Interviewer: The target is the Letm1 RBD domain of the mitochondrial LETM1 domain-containing protein YLH47 from Saccharomyces cerevisiae.

Target sequence: KLENLRNTRKLMSEIIKNNKSHFKPNNISEEQKALFNRFYTHVRATGVPESRQQLIEVARLFTDDTVLDNVTRPYLIALAKYMNLQPFGTDVMLRYRIRYKMLELKKDDLSIYYEDAEQLSLSELKTACASRGIRSVDVEPSVLYSNLRLWLNMRLKDKIPSTLLIMATAYNYGNVQSKESLYDALCDVLIGIPD

Starting minibinder: SRREERRRFMAIAAELVRELIRRAEGSPEKQSALRELLALFERAEREGGLSPEFRRSFDSFLFRIWKDGLLSDEELRLFDRALEALFRAMFRPD

Designer: All structures and binding changes here are computed predictions, not laboratory measurements.

Interviewer: The first candidate combines I65F, W66M and D94R. In binder helix 3, I65 grazes target M93 and W66 rests on target F88, G89 and T90; the binder's terminal D94 lies near the like-charged target D64. What happens?

Designer: Predicted binding is greatly reduced, so the starting design stays the parent, the one we build on. No reliable pose emerges, and no single mutation can be blamed.

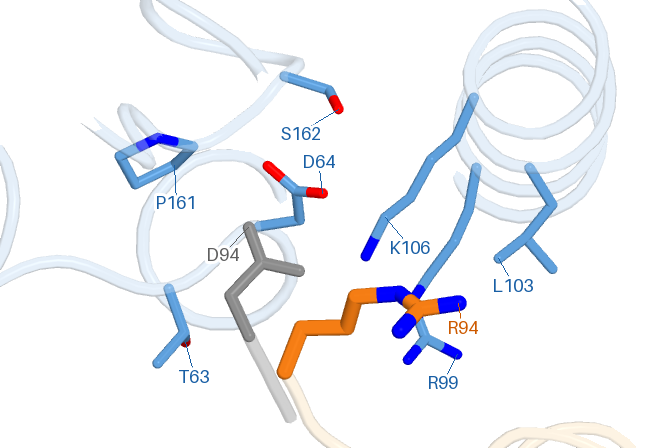
D94R near target T63, D64 and K106, with the old side chain gray, the new orange and target residues blue. Each close-up shows one of several predicted models, with close polar atoms joined by dashes; a bond that most other predictions lack is treated as absent in the text.

Interviewer: What about F63R, in helix 3, where phenylalanine touches target F88?

Designer: It is expected to enhance affinity and becomes the parent. Arginine keeps that contact and adds a hydrogen bond to target Q86, which may explain the gain.

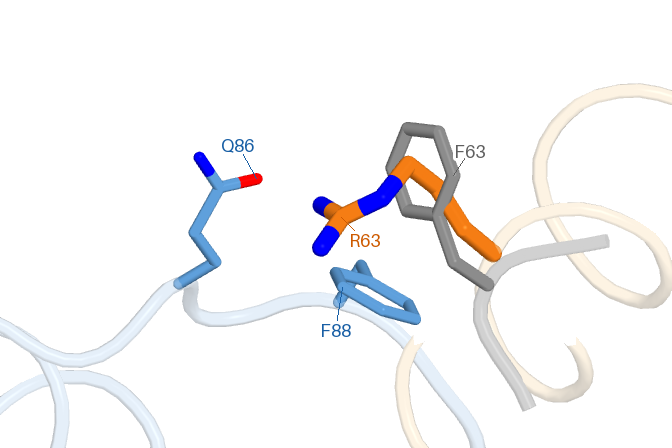
F63R beside target Q86 and F88.

Interviewer: Binder loop residue L50 lies against target Y100 and hydrogen-bonds to it through the backbone. How does L50S fare?

Designer: Predicted binding is reduced. Serine keeps the bond but loses the packing, and neighboring binder S51 loses its own backbone bond to that tyrosine. Leucine's bulk probably steadies the loop.

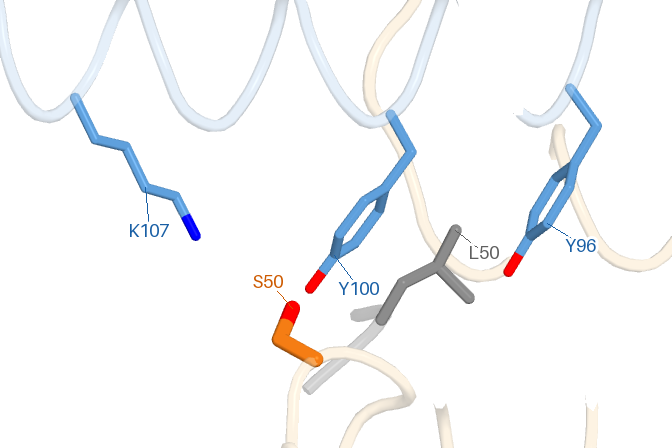
L50S with target Y96, Y100 and K107.

Interviewer: And L50V, at the same contact?

Designer: That is also expected to reduce affinity, so leucine stays. Valine still touches target Y100, but both backbone bonds disappear, perhaps because the shorter, branched side chain shifts the loop.

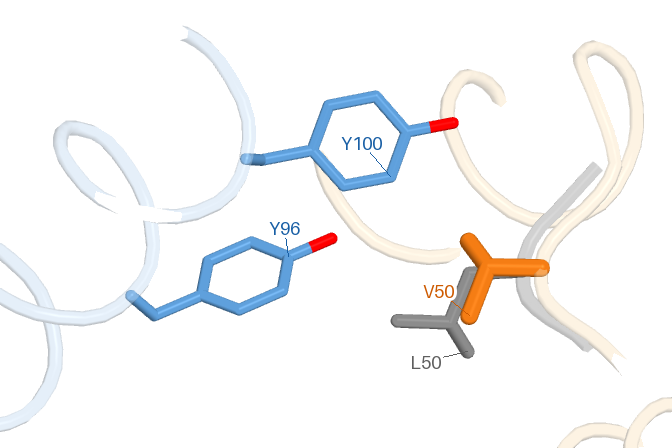
L50V with target Y96 and Y100.

Interviewer: In helix 3, R55 leans on target Y100 and forms a salt bridge with target E104. What does R55L do?

Designer: Predicted binding is sharply reduced, with no dependable pose. Leucine cannot pair with glutamate, which plausibly contributes.

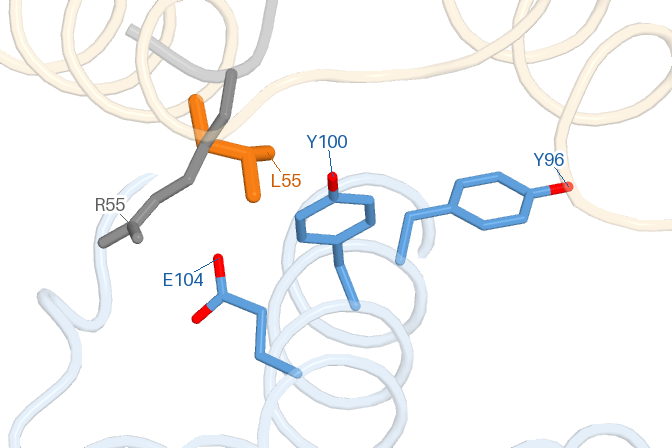
R55L near target Y96, Y100 and E104.

Interviewer: Take L83F, F87D and F91D together. In helix 4, L83 touches target V92, M93 and Y96, and F87 shares that tyrosine. Binder loop residue F91 meets target Y96, R99, Y100 and L103.

Designer: They are expected to reduce affinity greatly, and the binder's placement becomes uncertain. Burying two carboxylates could be costly, as could crowding at position 83, but the effects aren't separable.

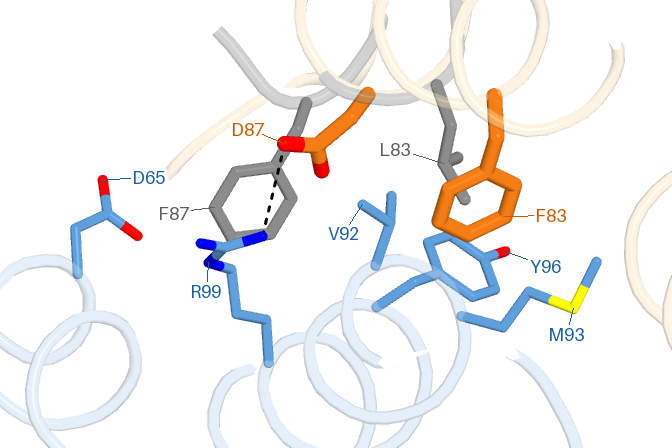
L83F and F87D with target V92, M93, Y96 and R99.

Interviewer: What about F79Y, where helix 4 meets target M93?

Designer: Predicted binding is reduced, so phenylalanine stays. Tyrosine keeps the contact, while binder L62 leaves target F88 and binder D94 gains a salt bridge with target K106. The hydroxyl may disturb nearby packing.

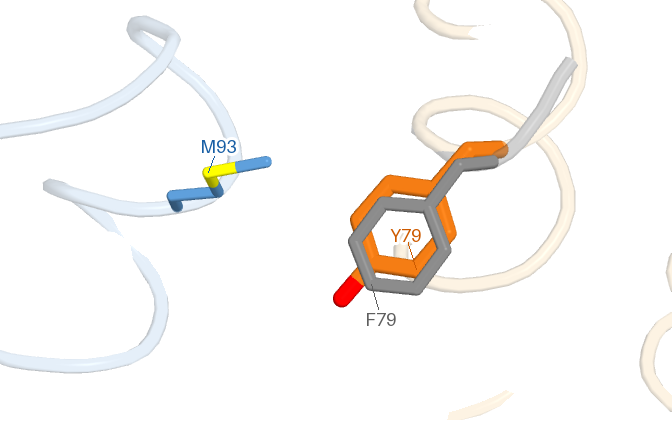
F79Y beside target M93.

Interviewer: D59, in helix 3, forms a salt bridge with target R97. And D59E?

Designer: Predicted binding is essentially unchanged, and the parent stands. Glutamate preserves the charge and the bridge; its added packing against that arginine brings no evident benefit.

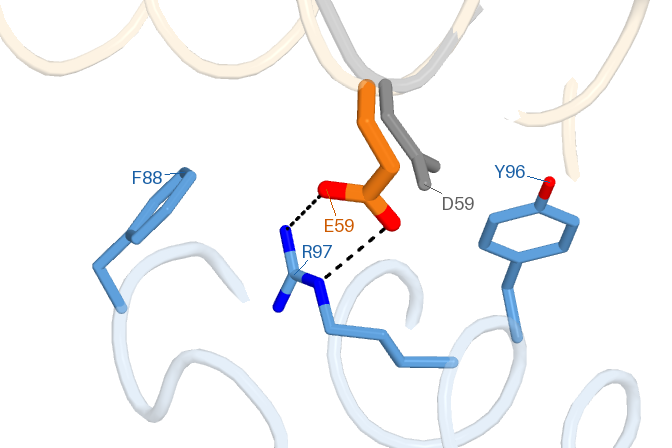
D59E with target F88, Y96 and R97.

Interviewer: How does F87Y do, where helix 4 rests on target Y96?

Designer: Predicted binding is improved, and the mutation joins F63R in the parent. Tyrosine touches target D65, R95, Y96 and R99, hydrogen-bonding to the aspartate. It probably helps by keeping a ring while engaging polar neighbors.

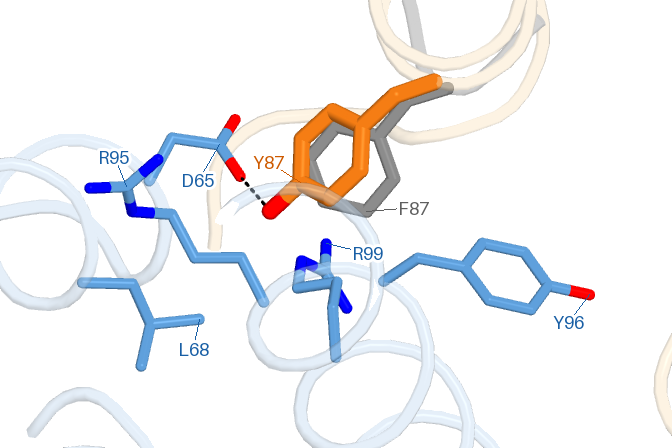
F87Y among target D65, R95, Y96 and R99.

Interviewer: Binder W66 now covers target F88 and G89. What comes of W66R?

Designer: It is expected to reduce affinity severely, and no trustworthy pose remains. A broad, flat ring likely suits this target loop better than a flexible, charged chain.

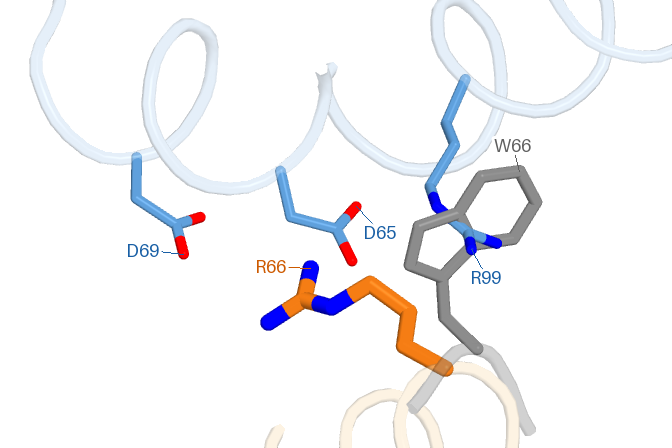
W66R, with the old binder laid onto the new pose, near target D65, D69 and R99.

Interviewer: Consider L62V, D80L and Y87G. L62, in helix 3, touches target F88, M93, Y96 and R97. D80, in helix 4, hydrogen-bonds to target T90 and touches target V92, while binder Y87 spans target D65, R95, Y96 and R99.

Designer: Predicted binding is greatly reduced, without a convincing arrangement of the complex. The candidate gives up bulk, a hydrogen-bonding carboxylate and an entire ring; any of these could matter.

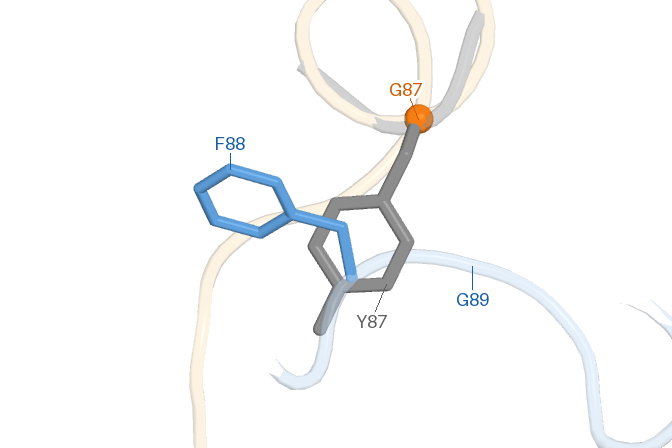
Y87G, with the old binder laid onto the new pose, near target F88 and G89.

Interviewer: What of F91W, in the binder loop lying against target Y96, R99 and Y100?

Designer: It is expected to reduce affinity and is left behind. Tryptophan contacts target R99, M102 and L103, leaving both tyrosines, and binder Y87 switches its hydrogen bond from target D65 to R99. The larger ring seems not to fit phenylalanine's place.

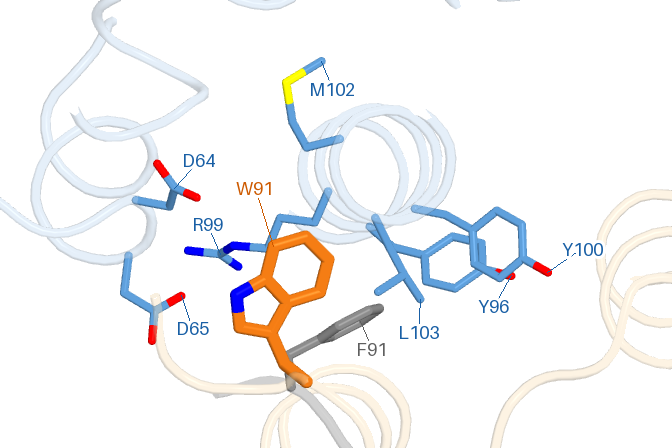
F91W among target Y96, R99, Y100, M102 and L103.

Interviewer: And R63V, W66F and F91H? Binder R63 touches target F88, W66 covers target F88 and G89, and F91 has the contacts I just named.

Designer: Predicted binding is strongly reduced, and the pose is too uncertain to interpret. Shrinking or altering several contacting side chains may remove too much packing, though their shares are unknown.

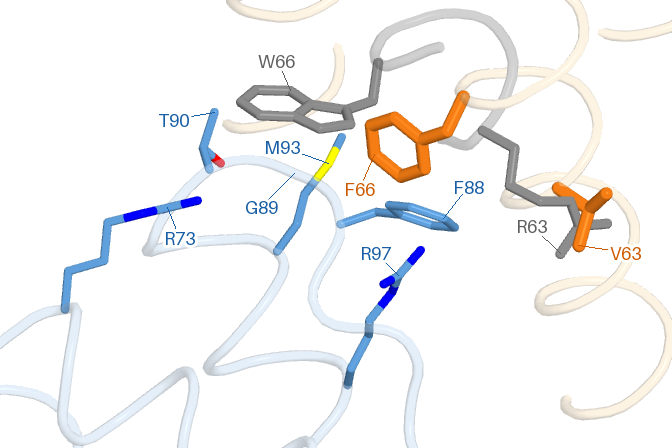
W66F and R63V near target F88, G89 and T90.

Interviewer: Back at the binder loop against target Y100, how does L50I compare?

Designer: Predicted binding is about unchanged, so leucine remains. Isoleucine loses the backbone bond but keeps the packing, and binder R63 regains a hydrogen bond to target Q86. Matching leucine's bulk may be enough here.

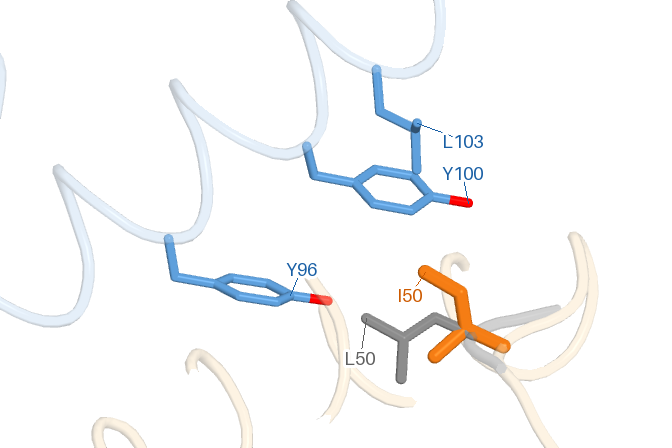
L50I with target Y96, Y100 and L103.

Interviewer: Now R55V, L62I and L83Q. Binder R55 pairs with target E104, while binder L62 and L83 both contact target M93 and Y96.

Designer: Together they are expected to reduce affinity greatly, leaving no credible pose. Losing the charge pair or disturbing nonpolar packing could each contribute.

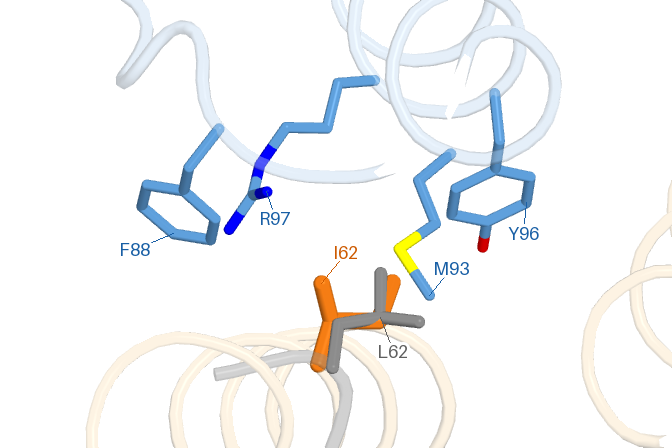
L62I with target F88, M93, Y96 and R97.

Interviewer: What about L62Q alone, replacing the leucine against target F88, M93, Y96 and R97?

Designer: Predicted binding is improved, making this the parent. Glutamine keeps contact with target F88 and M93 and hydrogen-bonds to target R97. Its methylenes apparently supply enough packing while its amide suits the arginine.

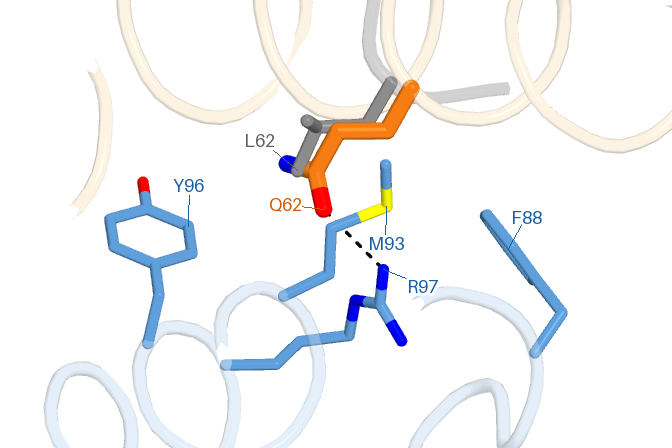
L62Q among target F88, M93, Y96 and R97.

Interviewer: How about R55G, F58M and F91Q? Binder R55 meets target Y100 and E104, F58 in helix 3 touches target Y96, and binder F91 meets target Y96, R99 and Y100.

Designer: Predicted binding is reduced, and the parent stays. Glycine's backbone bonds to target Y100, methionine retains target Y96, and glutamine bonds to target D65. These may only partly offset the lost salt bridge and rings.

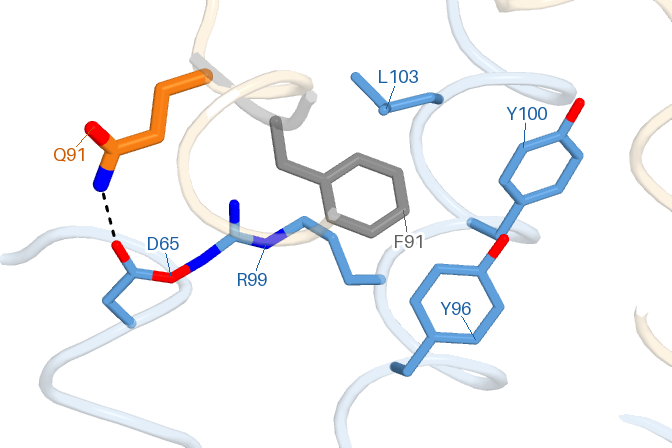
F91Q with target D65, Y96, R99 and Y100.

Interviewer: And F58W, at that same contact with target Y96?

Designer: It is expected to reduce affinity sharply. Tryptophan makes no lasting target contact, and binder S51, I65 and L76 lose their holds on target Y100, M93 and T90, respectively. The bigger ring probably shifts how the binder sits.

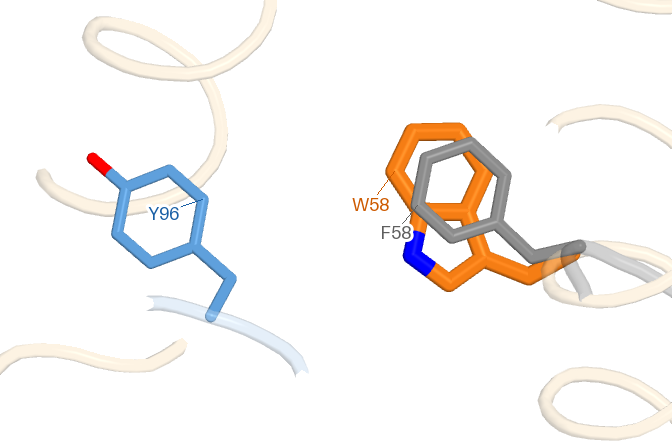
F58W beside target Y96.

Interviewer: Take L50V, D59M and Y87I. Binder L50 holds target Y100, D59 now only brushes target F88 and Y96, and binder Y87 bonds to target D65 while touching target R95, Y96 and R99.

Designer: Predicted binding is slightly improved, and all three are kept. Valine retains both packing and backbone bonding to target Y100, methionine lies against target F88 and R97, and isoleucine touches only target Y96. Binder E84 also gains a salt bridge with target R95. Since L50V alone reduces predicted binding in an earlier parent, context seems to matter, and no one mutation earns the credit.

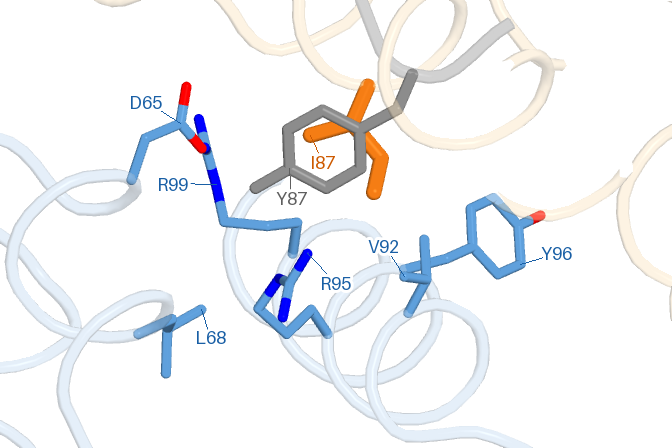
Y87I with target D65, R95, Y96 and R99.

Interviewer: Which design is best overall?

Designer: That one, carrying L50V, D59M, L62Q, F63R and F87I relative to the start. Its predicted binding is greatly improved over the starting design, with a confidently modelled interface.

Final sequence: SRREERRRFMAIAAELVRELIRRAEGSPEKQSALRELLALFERAEREGGVSPEFRRSFMSFQRRIWKDGLLSDEELRLFDRALEALIRAMFRPD

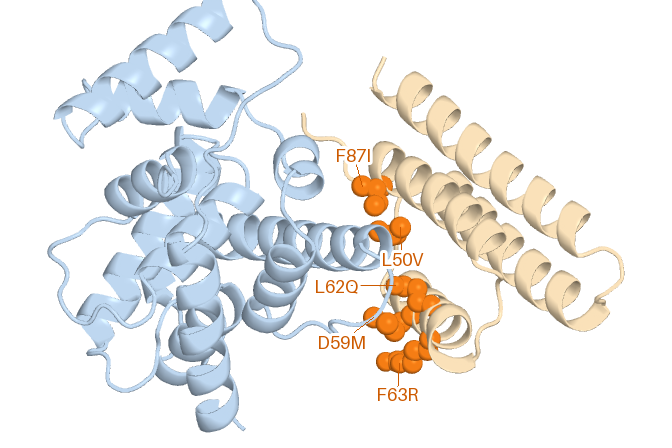
The final complex, with the target pale blue, the binder pale orange and side chains that differ from the start as orange spheres.

Interviewer: So what does this target want from a binder?

Designer: The predictions favor nonpolar cover over target F88, V92, M93, Y96 and Y100. On the binder, that means phenylalanine at 58, 79 and 91, tryptophan at 66 and an aliphatic residue at 50. Binder L83 and D80 also hold contacts, though neither is tested alone.

They also favor polar groups with partners: binder R55 with target E104, binder Q62 with target R97, and binder R63, which rests on target F88 and sometimes reaches target Q86. Binder position 87 prefers tyrosine to phenylalanine, and accepts isoleucine alongside V50 and M59.

They disfavor enlarging the binder's rings at 58 and 91, adding a hydroxyl at 79, and placing serine at 50, leucine at 55 or arginine at 66.